# Side-chain swaps in a minibinder against 6-carboxy-5,6,7,8-tetrahydropterin synthase

The target is 6-carboxy-5,6,7,8-tetrahydropterin synthase from Clostridium.

Target sequence: MKEKYILKYFLNAKHYVFIDGKKSIIHPHNWQLELDVKVESDEMISFRVIDKKIDEILNKFDDKVLNDEKEFQGIDTTTENICRVLWKIINHSLNGTGYLLTSLKISENPSRTFVLER

Starting binder sequence: MTEAERLLRLVDKYLREWGLAELLSIQQHGDKIYVYFRNTRGERMSFRFKIKESGEAEPDAPPFVV

All structures and binding effects described here are computed estimates, which only experiments could confirm.

## Round 1

Problem: What does Phe47Val, in the binder's third strand, do to the starting design?

Solution: The swap is predicted to be advantageous, and this variant becomes the incumbent, the design on which further swaps are made. Both side chains only graze target Asn30, and binder His29 stops resting against target Phe10. These contacts do not explain the gain.

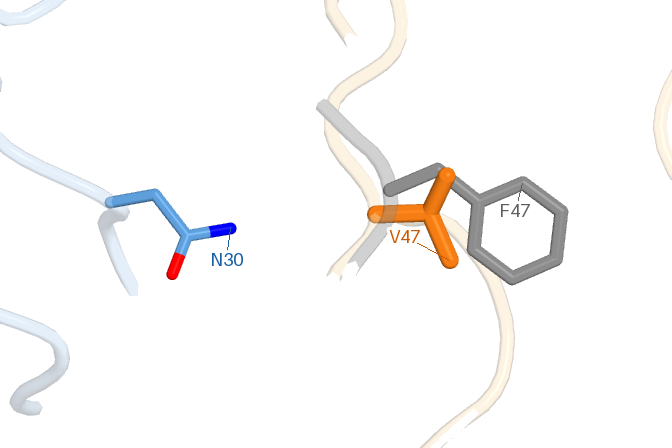
Phe47Val beside target Asn30, with the old side chain in gray, the new one in orange and the target in blue. The close-ups each come from a single predicted structure, whose polar contacts are dashed; the text goes by what most predictions agree on, which may be fewer bonds.

## Round 2

Problem: How does the incumbent fare with Tyr34Trp in its second strand?

Solution: This is predicted to be severely damaging, so Tyr34 stays. The tyrosine lies against target Phe10 and Asn30, whereas the tryptophan variant cannot be placed reliably on the target. The larger ring system may fit poorly in a space suited to tyrosine.

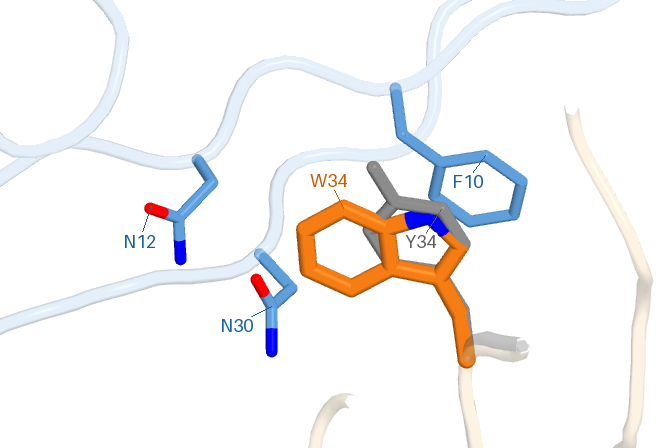
Tyr34Trp laid onto the earlier design's pose, with target Phe10, Asn12 and Asn30.

## Round 3

Problem: What follows from pairing Tyr34Glu with Tyr36Gln, both in the binder's second strand?

Solution: The pair is predicted to be highly damaging and is dropped. In the incumbent, Tyr34 meets target Phe10 and Asn30, while Tyr36 covers target Asn109 and Pro110. The variant has no dependable binding arrangement. Flexible polar chains probably replace the rings' packing surface poorly, though neither swap can be blamed separately.

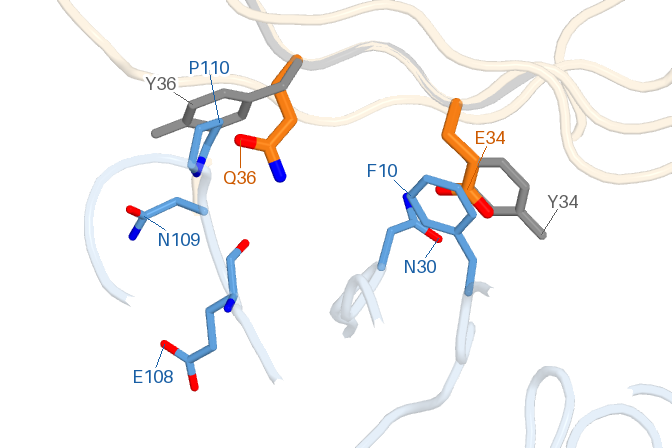
Tyr34Glu and Tyr36Gln overlaid on the earlier pose, with target Phe10, Asn30, Asn109 and Pro110.

## Round 4

Problem: What is the effect of Ser46Tyr in the binder's third strand?

Solution: A strongly damaging effect is predicted, and the incumbent stands. Binder Ser46 forms a hydrogen bond with target Asn30, but with tyrosine no convincing complex emerges. Tyrosine also has a hydroxyl, yet holds it much farther from the backbone, on a ring that may crowd this spot.

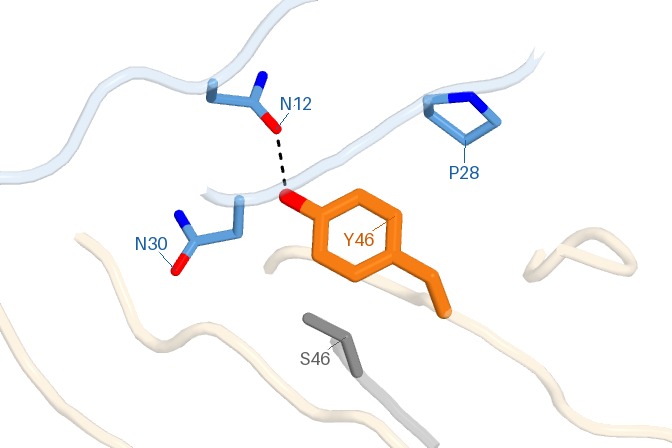
Ser46Tyr with target Asn12, Pro28 and Asn30.

## Round 5

Problem: The binder's first strand receives Gln27Tyr. How does the variant compare?

Solution: The swap is predicted to be very damaging, so glutamine is retained. Binder Gln27 leans on target Phe10 and hydrogen-bonds to target Gln32, while the variant's placement is uncertain. A rigid, bulky ring may be hard to accommodate where the slimmer amide sits.

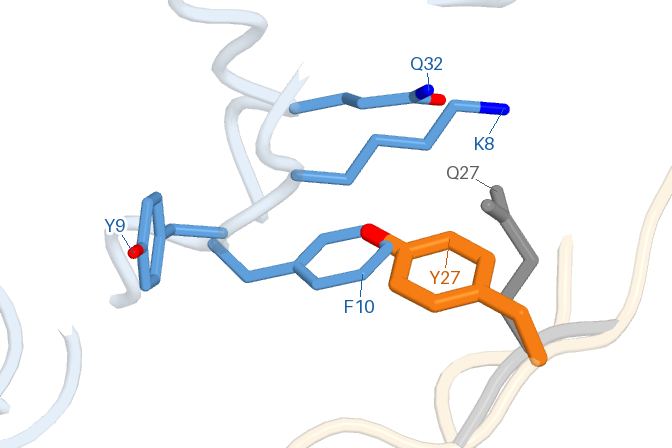
Gln27Tyr superimposed on the earlier pose, with target Lys8, Tyr9, Phe10 and Gln32.

## Round 6

Problem: What happens when Arg44Phe and Arg48Lys enter the binder's third strand together?

Solution: They are predicted to be damaging, and neither is kept. Binder Arg44 sits near the like charge of target Arg112; phenylalanine removes that pairing but finds no lasting contact. Binder Lys48 preserves the salt bridge to target Asp62 and hydrogen-bonds to target Asn12, where arginine packs against it. Binder Val66 also gains contact with target Glu108. These changes do not reveal which swap causes the setback.

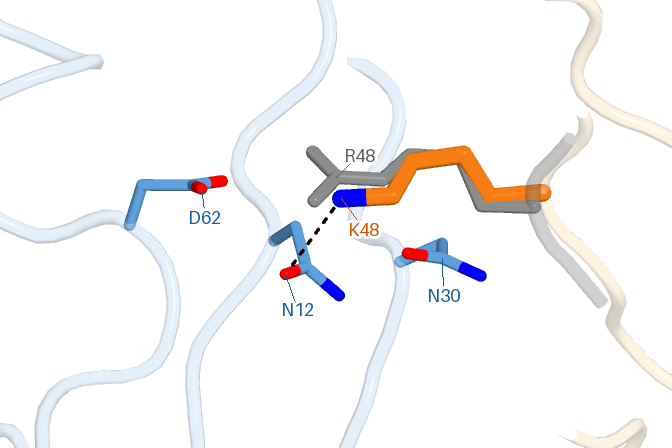
Arg48Lys with target Asn12, Asn30 and Asp62.

## Round 7

Problem: How does the binder respond to Tyr36Lys in its second strand plus Phe64Trp in a loop?

Solution: The combination is predicted to be severely damaging, leaving the incumbent in place. Binder Tyr36 rests on target Asn109 and Pro110, and binder Phe64 on target Pro28 and His29. With both replaced, no trustworthy pose is found. Aromatic rings pack well against proline, so losing one and enlarging the other could each contribute.

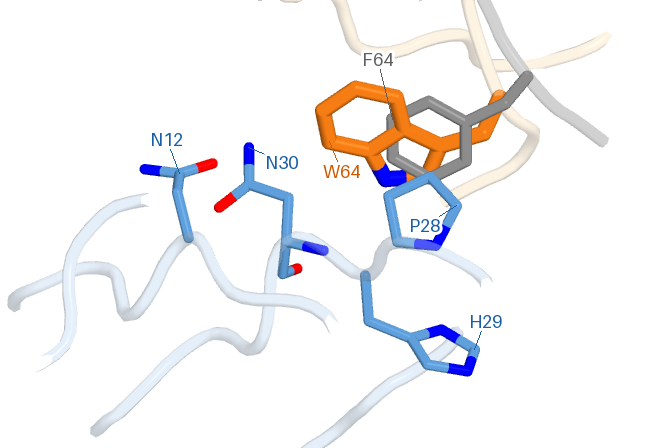
Phe64Trp with target Asn12, Pro28, His29 and Asn30.

## Round 8

Problem: What comes of combining Val47Ile in the binder's third strand with the loop swap Phe64Leu?

Solution: Predicted to be highly damaging, both swaps are set aside. Binder Val47 only brushes target Asn30, while binder Phe64 sits against target Pro28 and His29. The variant cannot be positioned with confidence, so the cause is unclear. Keeping both positions hydrophobic is evidently not enough.

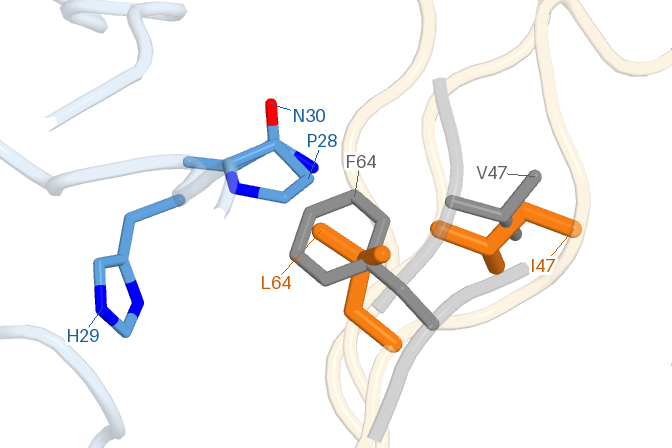
Val47Ile and Phe64Leu with target Pro28, His29 and Asn30.

## Round 9

Problem: How does the incumbent fare with Tyr36Trp in its second strand?

Solution: This swap is predicted to be advantageous and joins Val47 in the new incumbent. Tryptophan keeps tyrosine's contacts with target Asn109 and Pro110, reaches target Phe10 and Asn30, and hydrogen-bonds to the backbone of target Glu108. Binder His29 also regains its contact with target Phe10. The broad indole ring, with its NH donor, plausibly fills this part of the surface better.

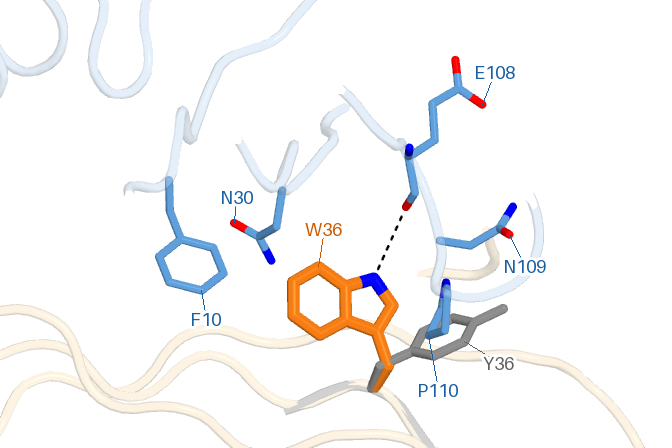
Tyr36Trp with target Phe10, Asn30, Glu108, Asn109 and Pro110.

## Round 10

Problem: What does Arg48Gln do in the binder's third strand?

Solution: It is predicted to be strongly damaging, so arginine remains. Binder Arg48 lies along target Asn12 and forms a salt bridge with target Asp62. Neutral glutamine cannot supply that charge pairing, which may be why the variant has no reliable modelled pose.

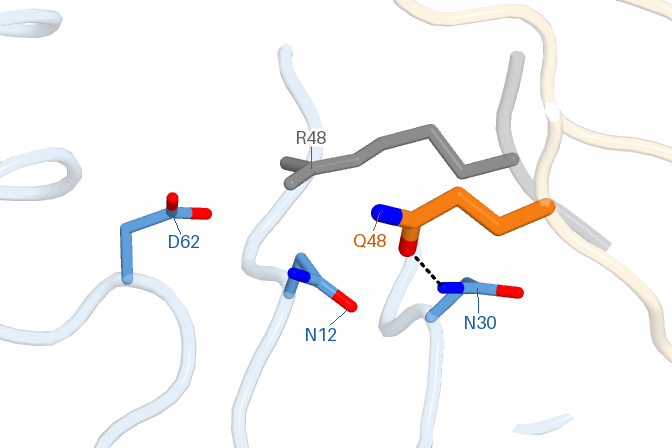
Arg48Gln with target Asn12, Asn30 and Asp62.

## Round 11

Problem: Tyr34Arg and Val47Leu alter the binder's second and third strands. What is the result?

Solution: Together they are predicted to be very damaging, and the incumbent is unchanged. Binder Tyr34 presses against target Phe10 and Asn30, whereas binder Val47 hardly reaches that asparagine. The variant yields no credible complex. Loss of tyrosine is the likelier cause, given round 2, but leucine's share is unresolved.

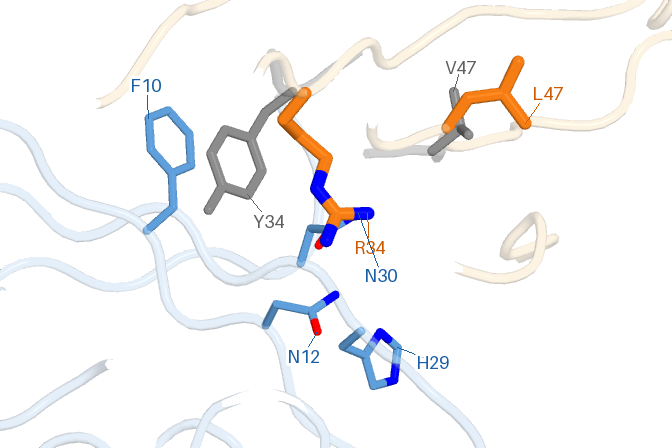
Tyr34Arg and Val47Leu laid onto the earlier pose, with target Phe10, Asn12, His29 and Asn30.

## Round 12

Problem: How does Arg48Asn, in the third strand, compare with the incumbent?

Solution: The prediction is a severely damaging change, which is not carried forward. Arginine's contacts with target Asn12 and Asp62 give way to an uncertain placement of the binder. Asparagine is short and uncharged, so it probably offers neither the reach nor the attraction to the carboxylate.

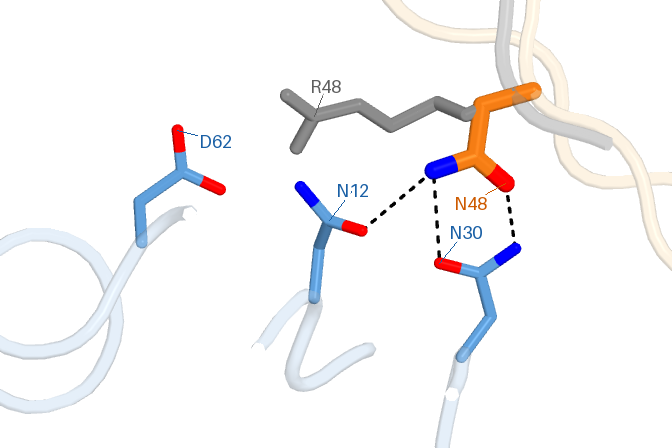
Arg48Asn with target Asn12, Asn30 and Asp62.

## Round 13

Problem: What is the effect of Phe64Val in the binder's loop?

Solution: Valine is predicted to be highly damaging, and phenylalanine stays. The smaller side chain still meets target Pro28 but loses target His29. Binder Trp36 gains target Gln32 while giving up its packing with target Phe10 and Asn30 and its bond to the Glu108 backbone. Binder Arg44 gains a hydrogen bond to target Ser111. Reduced hydrophobic surface in the loop may contribute to the decline.

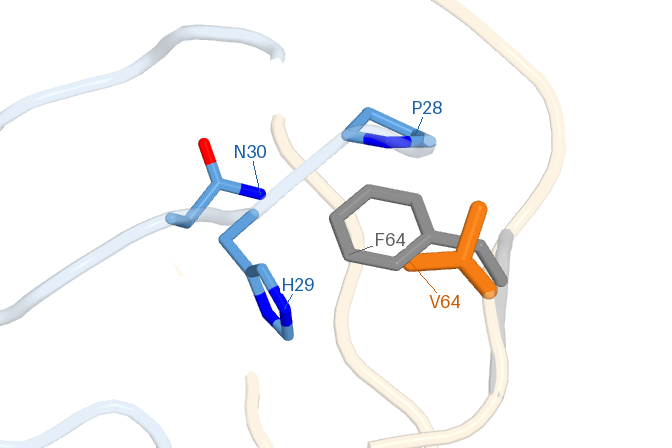
Phe64Val with target Pro28, His29 and Asn30.

## Round 14

Problem: What happens with Ser25Trp in the binder's first strand?

Solution: The swap is predicted to be strongly damaging and is discarded. Binder Ser25 makes only glancing contact with target Pro110, and the tryptophan variant has no well-defined pose. A lightly engaged position may still lack room for a large ring.

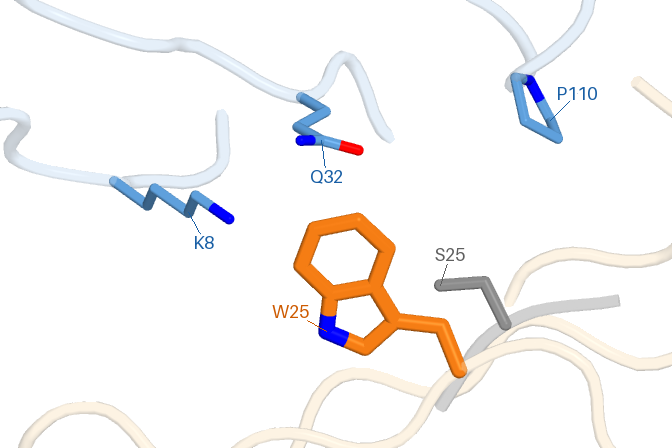
Ser25Trp with target Lys8, Gln32 and Pro110.

## Round 15

Problem: How does the binder respond to Gln27Asn in its first strand together with Phe64Ile in the loop?

Solution: The pair is predicted to be tolerated, about level with the incumbent, which keeps its place. Binder Asn27 still touches target Phe10 but lacks the hydrogen bond to target Gln32. Binder Ile64 holds target Pro28 without reaching target His29. Binder Trp36 changes partners as in round 13, and binder Arg44 gains packing with target Pro110 and a hydrogen bond to target Ser111.

These contacts closely resemble those of Phe64Val, so the shared losses cannot alone explain that round's result. Isoleucine's extra carbon may help, or Asn27 may compensate; the pairing leaves this open.

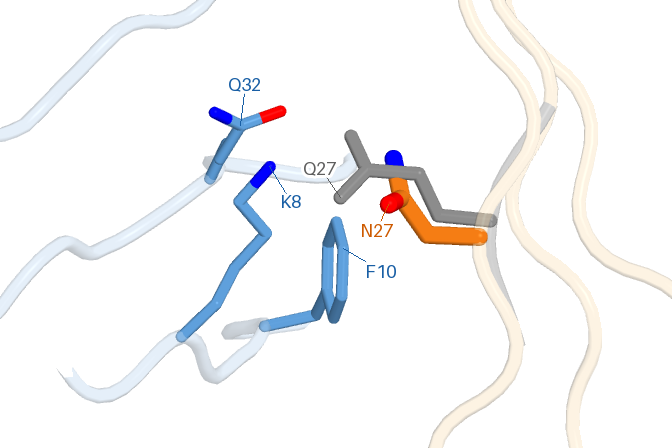
Gln27Asn with target Lys8, Phe10 and Gln32.

## Round 16

Problem: What follows from Arg48Ser in the binder's third strand?

Solution: A very damaging outcome is predicted, so Arg48 is kept. The variant has no dependable pose, and serine seems too small to reproduce the packing against target Asn12. All three neutral replacements fare badly despite differing in length, suggesting that the salt bridge to target Asp62 matters.

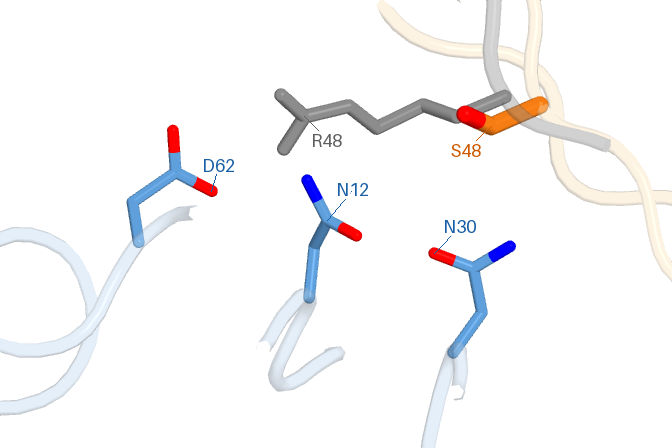
Arg48Ser with target Asn12, Asn30 and Asp62.

## Round 17

Problem: What does the loop swap Phe64Asp do to the incumbent?

Solution: It is predicted to be severely damaging and is not adopted. Aspartate only skims target Pro28 and His29, where phenylalanine packs against both. Binder Trp36 and Arg44 change contacts just as in the tolerated round 15, which points toward position 64 itself. A small, charged group is probably a poor partner for these rings.

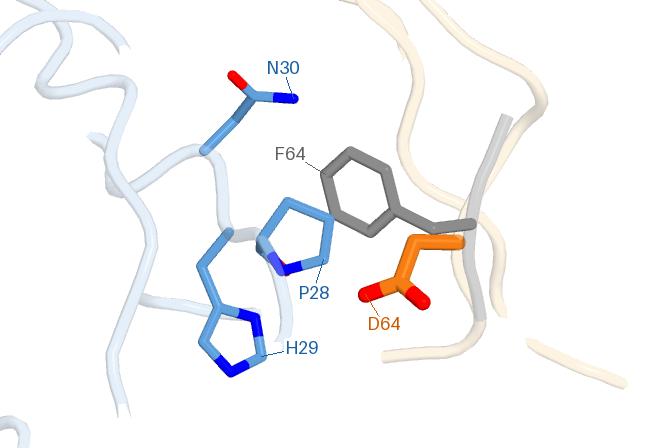
Phe64Asp with target Pro28, His29 and Asn30.

## Round 18

Problem: What comes of combining Glu22Gln in the binder's first strand with Arg44Ile in its third?

Solution: The combination is predicted to be advantageous, and both swaps enter the incumbent. Neither residue at binder position 22 has a persistent target contact. Binder Arg44 rests on target Asn109 near the positive target Arg112, whereas isoleucine settles against target Pro110. Binder Trp36 picks up target Gln32, losing target Phe10, Asn30 and the Glu108 backbone bond.

Relief of charge repulsion and nonpolar packing against proline are plausible reasons for the gain. However, Glu22Gln also removes a charge, and neither swap is tested alone.

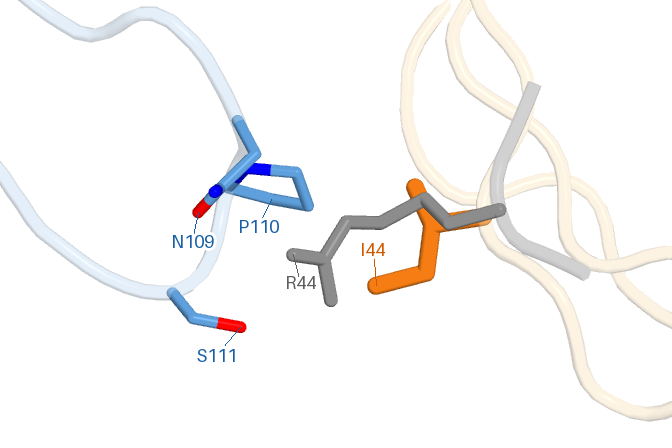
Arg44Ile with target Asn109, Pro110 and Ser111.

## The resulting design

The best design overall carries Glu22Gln, Tyr36Trp, Arg44Ile and Phe47Val. Together these swaps are predicted to be highly advantageous relative to the start, and the interface is modelled with confidence.

Final binder sequence: MTEAERLLRLVDKYLREWGLAQLLSIQQHGDKIYVWFRNTRGEIMSVRFKIKESGEAEPDAPPFVV

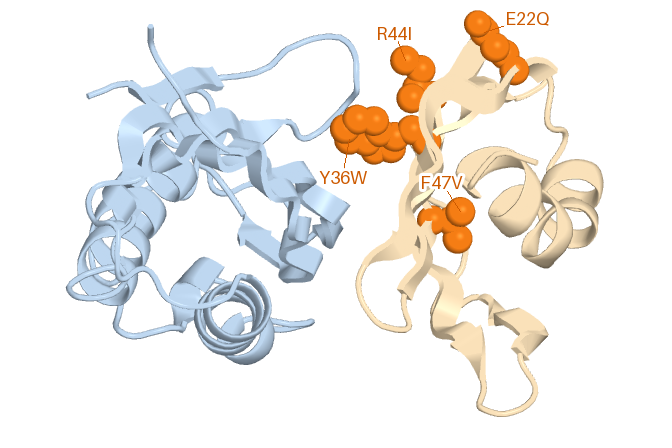
The whole final complex, with the target in pale blue, the binder in pale orange and the side chains that differ from the start as orange spheres.

## What this target wants from a binder

The predictions favor two distinct aromatic residues on the binder's second strand: tyrosine at 34, against target Phe10 and Asn30, and tryptophan at 36, against target Gln32, Glu108, Asn109 and Pro110. On the third strand they favor arginine at 48 to pair with target Asp62, and a small serine at 46 to hydrogen-bond with target Asn30. Valine is preferred to phenylalanine at 47, for unclear reasons. Isoleucine at 44, beside target Pro110, is supported only in company with binder Gln22.

On the first strand, binder Gln27 contacts target Phe10 and Gln32. Binder His29, never varied, meets target Tyr9 and Phe10 and hydrogen-bonds to target Asp55. In the loop, binder Val66 touches target Asn109, and binder Phe64 provides a hydrophobic face for target Pro28 and His29. Isoleucine at 64 is tolerated alongside binder Asn27.

The predictions argue against large rings at binder positions 25, 27 and 46, neutral polar residues at 48, valine or aspartate at 64, and replacing Tyr34. Added bulk is favored only in the appropriate place: the same change from tyrosine to tryptophan is predicted to be advantageous at 36 and severely damaging at 34.